The target was the 3-oxoacyl-[acyl-carrier-protein] reductase FabG: MSVAGQTWWIVGASEGLGRALAQAMAAEGARLVLSARNAGRLEDLAAGLRDARAVAFDVTDPLASATAAAAAGPVDGVIYCVGLYTPMTAQTWNPDEACAIAEANFIGALRLLGHVVPAMIVRRRGRVVLIGSLAGHRGLPGAIGYGASKAAIMHLAENLHADLHGTGVAVQVVNPGFIETRLTARNSFAMPQIMPPAAAAARVMRAIAGGRFSTSFPAPFAWLFLLGRWLPLGVFHALLRRGSR

The starting binder was a nanobody, numbered here sequentially rather than by an antibody scheme: EVQLVESGGGLVQPGGSLRLSCAASGFTISDYYMSWVRQAPGKGLEWIGRIDDEDEELYNPSLKSLVTISRDNSKNTLYLQMNSLRAEDTATYYCARSEVSGFPFLSGGGGGYDYWGQGTTVTVSS

The site had a polar side, where the nanobody's CDR2 met FabG's E15, R37, R41 and T181 to L183, and a greasier side, where CDR3 lay against FabG's L140 and F178. Both loops also reached the target's Y85 to P87 stretch. All structures and binding outcomes here were computed by a prediction model, not measured.

Round one tried R50P/G110H and gave a far poorer predicted binder. R50, in CDR2, had hydrogen-bonded to FabG's T86 and the backbone of Y85, while G110, in CDR3, had used its backbone to bond with the target's T89 and T92. Proline cannot replace arginine's hydrogen bonds, and histidine may have strained the loop, but the variant could not be placed reliably, and the two effects could not be separated.

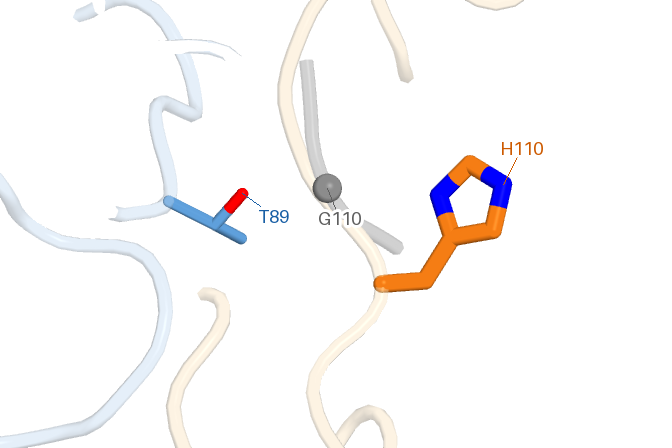
G110H beside FabG's T89, with the old side chain gray, the new one orange and the target blue. Dashes in these pictures mark polar contacts in a single prediction; the text goes by what most predictions agree on, which may be fewer bonds.

Round two, R50L/D53E, was predicted to diminish binding sharply. Leucine removed the polar tip at position 50. D53, also in CDR2, had hydrogen-bonded along FabG's T181, R182 and L183, and glutamate carries the same charge one carbon farther out, perhaps too far. No trustworthy complex emerged to check that idea.

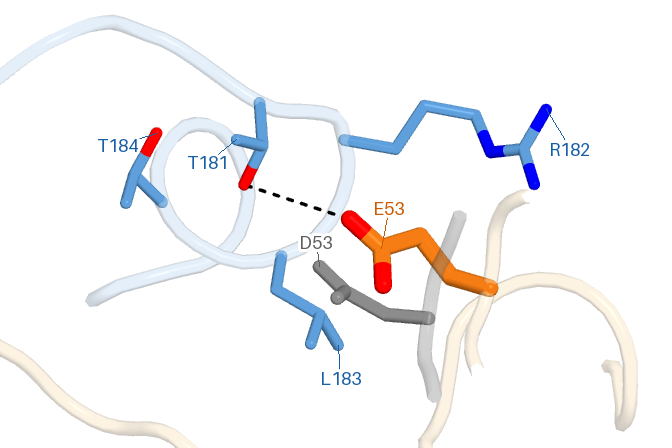
D53E with FabG's T181 to T184.

With Y32E/Y59Q, round three was expected to yield a much weaker binder. Y32, in CDR1, had only grazed FabG's R186, whereas Y59, in CDR2, had rested against the target's R37. Losing that aromatic packing was a possible cause, though the variant's position was too uncertain to say.

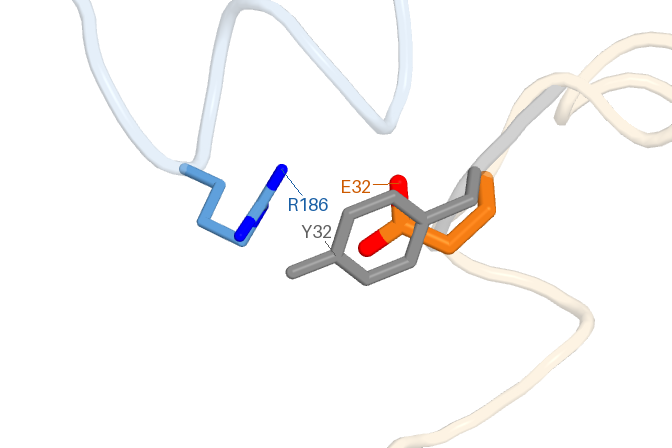
Y32E near FabG's R186, with the variant laid onto the earlier pose.

Round four made one swap, D53R, which was predicted to be strongly deleterious. A short acid fitted against FabG's T181 to L183 became a long base beside the positive R182, and no dependable binding mode remained. Crowding and repulsion were both plausible reasons. The starting design was still the current lead.

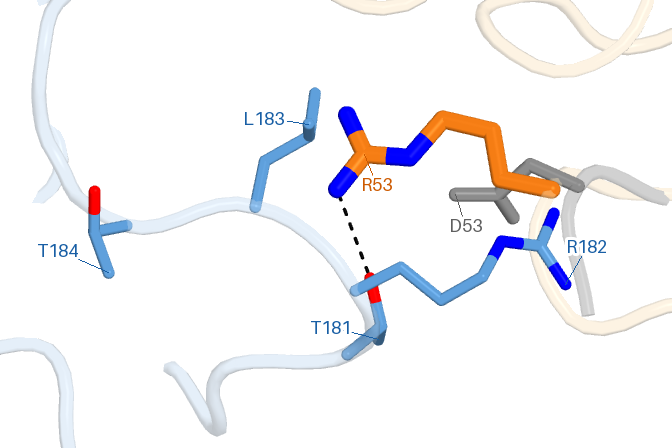
D53R with FabG's T181 to T184.

Round five put G102P into CDR3 and produced a better predicted binder. The glycine had merely brushed FabG's N187, but the proline packed against F189. Its ring offered a nonpolar surface and may also have steadied the loop, apparently outweighing the binder's L106 slipping off the target's F178 and P192. This became the current lead.

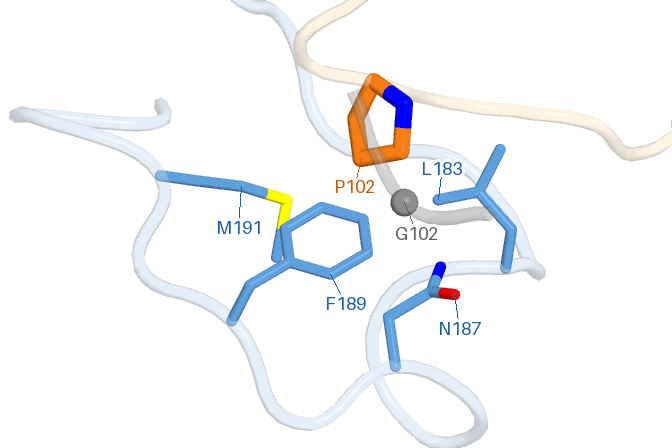
G102P among FabG's L183, N187, F189 and M191, with the old binder laid onto the new pose.

In round six, F105L/L106N was predicted to be very harmful. F105 had nestled against FabG's A135, L140 and A143, while L106 lightly touched the target's L240, G243 and S244. The variant had no reliable placement, but trading a ring and a leucine for a leucine and an amide probably left too little hydrophobic surface on CDR3.

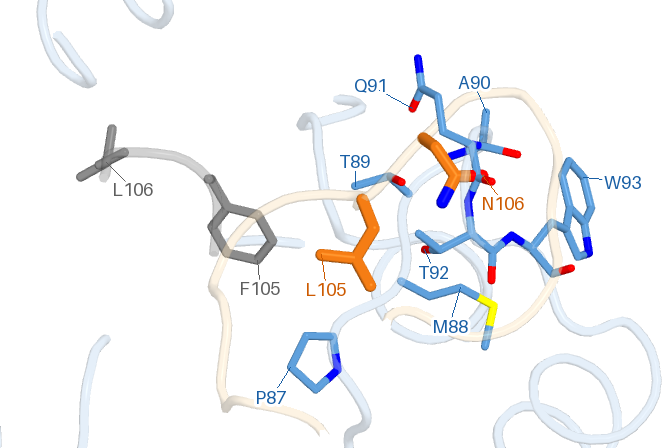
F105L/L106N laid onto the earlier pose, with FabG's P87 to W93.

Round seven shortened a CDR2 side chain with E54D, giving a far poorer predicted binder. E54 had leaned on FabG's T181 despite lying near the like-charged E15. Aspartate kept the charge with less reach, which may have spoiled that packing, although the old contacts hardly explained so large a drop and the new ones were uncertain.

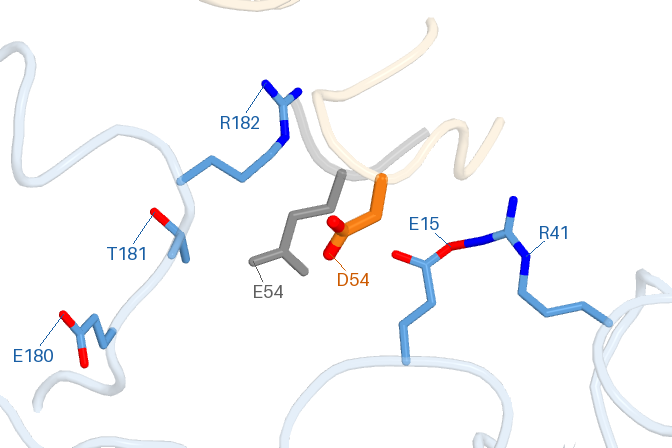
E54D laid onto the earlier pose, near FabG's E15, R41, T181 and R182.

Round eight tested R50P alone, and it was predicted to diminish binding severely. No convincing complex formed, so this swap could do the damage without G110H. Since both proline and leucine had appeared only in much poorer variants, arginine's hydrogen bonds to FabG's Y85 and T86 seemed important.

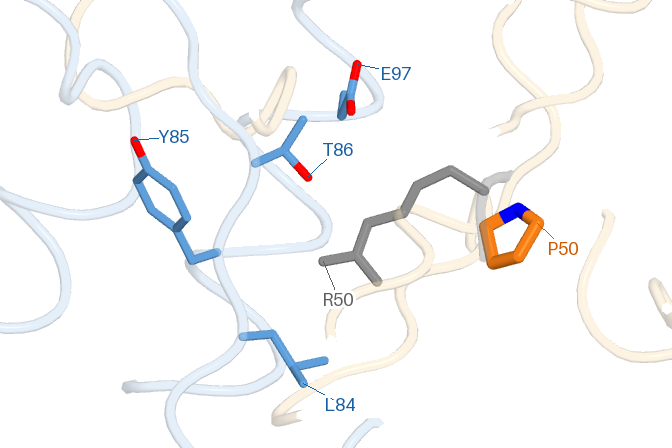
R50P laid onto the earlier pose, with FabG's L84, Y85, T86 and E97.

L106F, in round nine, was predicted to boost binding. Where leucine had made only glancing contact, phenylalanine settled against FabG's F178, P192, F221, L240 and S244. The larger ring presumably filled a mostly nonpolar space that leucine no longer spanned. It joined G102P in the current lead.

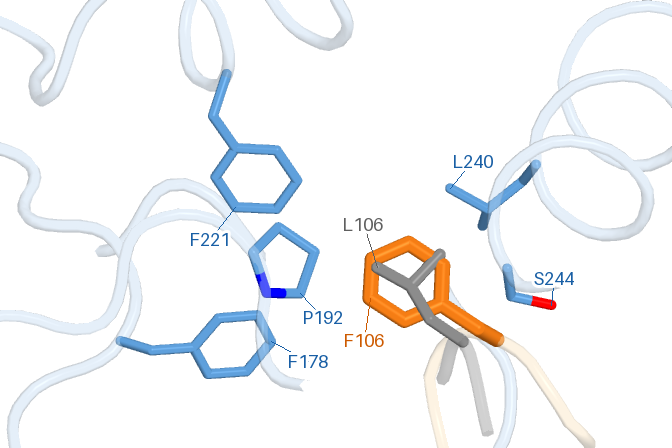
L106F among FabG's F178, P192, F221, L240 and S244.

Round ten moved an aromatic ring one place along CDR3 with P104F/F105N, a pair predicted to be beneficial. P104 had sat on FabG's G142, and F104 reached the target's L140, F221 and F225. Position 105 gave up packing on FabG's Y85, L140, A143 and F178, its asparagine just skimming P141.

Neighbors shifted too. The binder's V100 picked up FabG's F189, its F103 lost M191, and its F106 exchanged F178 and F221 for P141 and H237. Unlike round six, this pair preserved the loop's aromatic content, which may explain the difference. Both swaps were carried forward.

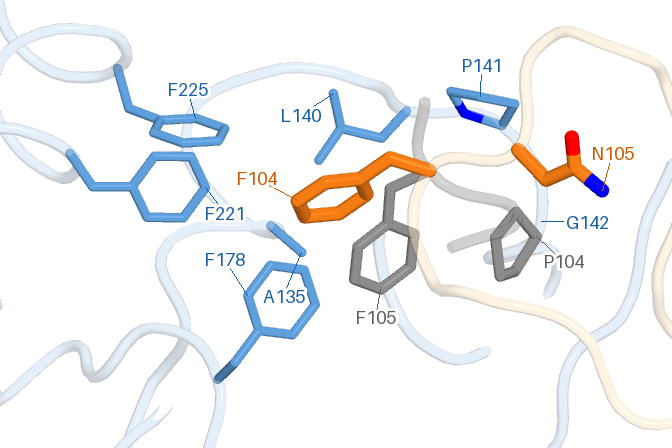
P104F/F105N with FabG's L140, P141, G142, F178, F221 and F225.

Round eleven, G108L, was predicted to be neutral. This CDR3 glycine had scarcely met FabG's T89, and leucine found no lasting partner, so the added bulk seemed to have nothing to bury against. The binder's Y32 gained packing on the target's L183, but the current lead stayed.

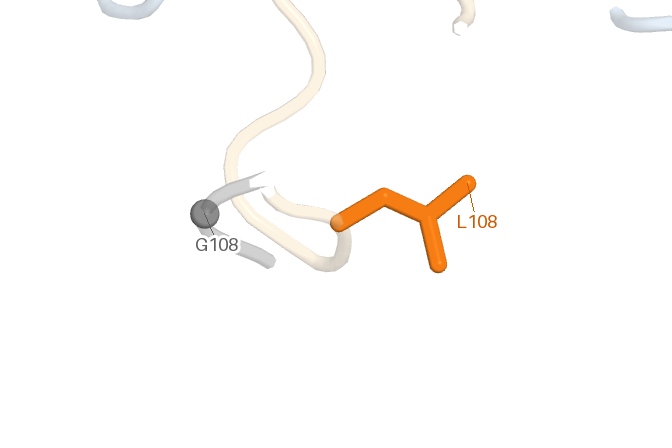
G108L, with the old binder laid onto the new pose and no target residue close enough to draw.

From S98I/F103P in round twelve came a design expected to be a stronger binder. S98 had lacked a steady contact, and isoleucine only just reached FabG's T86. P103 kept the phenylalanine's contact with the target's F178 and added M191. Next door, F104 left FabG's F221 and gained Y85, A135 and A143. Consecutive prolines may have aimed that ring into its hydrophobic pocket, though neither swap was tested alone. Both entered the current lead.

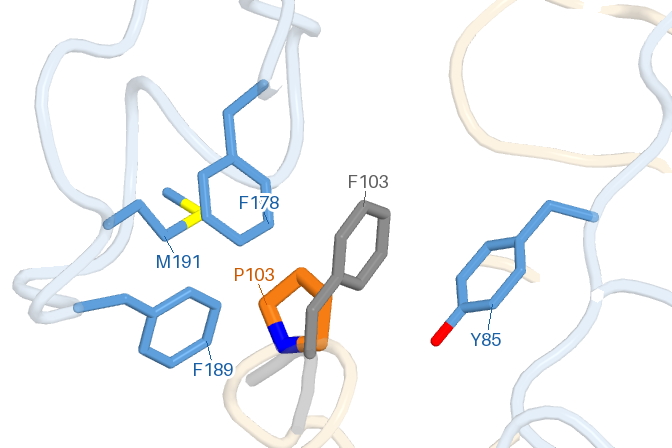
F103P with FabG's Y85, F178, F189 and M191.

Round thirteen, D53H/F104I, gave a poorer predicted binder. Histidine kept the hydrogen bonds to FabG's T181 and R182 but lost the one to L183, and the binder's E54 and D55 lost their polar links to R182. I104 touched the target's L140, P141 and F178, giving up the ring's contacts with Y85, A135, A143 and Y146. Either loss could have accounted for the decline.

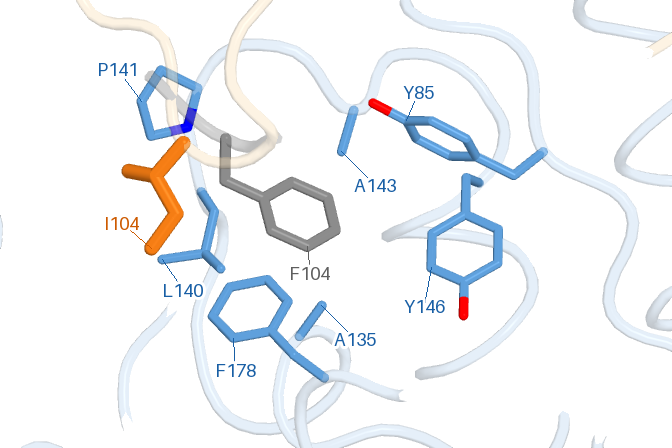
F104I among FabG's Y85, A135, L140, P141, A143, Y146 and F178.

In round fourteen, E56T/G112A was predicted to be harmless, without offering a gain. E56, in CDR2, had packed on FabG's E15 and L84 and formed a salt bridge with R41, while threonine stayed at the fringe of them all. Relief from repulsion by E15 may have offset the lost bridge. Position 112 grazed the target's T92 either way, and neither swap was kept.

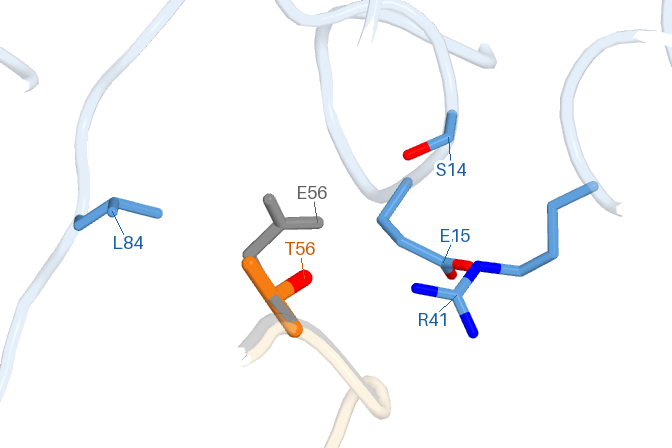
E56T with FabG's S14, E15, R41 and L84.

Y32H, in round fifteen, left predicted binding about the same. Both rings made only faint contact with FabG's L183, so there was apparently little to lose or gain. The current lead kept its tyrosine.

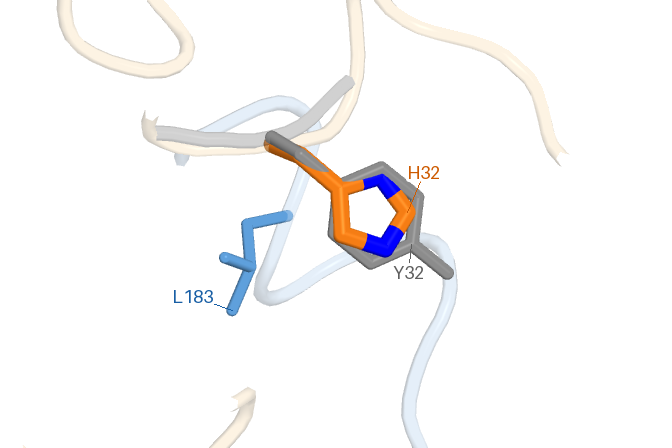
Y32H beside FabG's L183.

Round sixteen combined F104Y/G111Y and was expected to give a much weaker binder. Y104 left the pocket around FabG's A135 and L140 to lie on R241, while the binder's V100 and P103 lost their hold on the target's F189, F178 and M191. G111 had skirted FabG's P87, M88 and T92, and its replacement rested on N94. A hydroxyl unwelcome in the pocket, or bulk at a flexible glycine, could have displaced the loop.

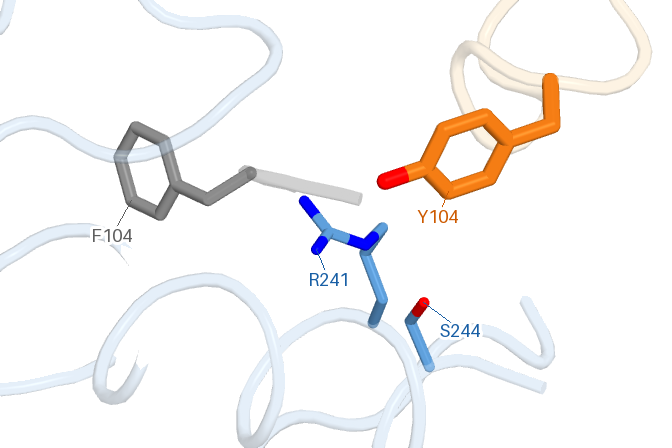
F104Y with FabG's R241 and S244, the old binder laid onto the new pose.

The best design was therefore that of round twelve, carrying S98I/G102P/F103P/P104F/F105N/L106F, all in CDR3. It was a far better predicted binder than the start, with a confidently modelled interface.

Its sequence was: EVQLVESGGGLVQPGGSLRLSCAASGFTISDYYMSWVRQAPGKGLEWIGRIDDEDEELYNPSLKSLVTISRDNSKNTLYLQMNSLRAEDTATYYCARIEVSPPFNFSGGGGGYDYWGQGTTVTVSS

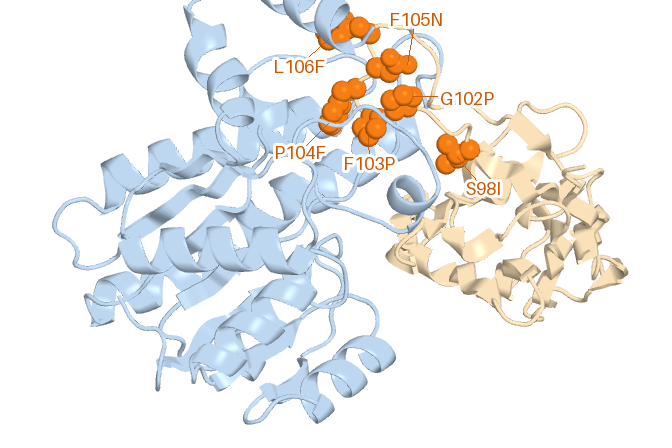
The whole final complex, with FabG pale blue, the nanobody pale orange and the changed side chains as orange spheres.

So what did FabG want from a binder? On the polar side, the predictions favored keeping CDR2 intact: arginine at 50 for the target's Y85, T86 and E97, aspartate at 53 for T181 to L183, and glutamate at 54 to reach T181. The binder's Y33, W47 and Y59 supplied aromatic packing around them.

On the greasy side, they favored a proline-stiffened, aromatic CDR3: prolines at 102 and 103 against FabG's F189, F178 and M191, phenylalanine at 104 in the pocket around L140, and another at 106 by H237 and L240. With those rings present, position 105 could be polar. The predictions argued against removing R50, changing length or charge at 53 and 54, stripping hydrophobic surface from the loop, or pairing tyrosines at 104 and 111.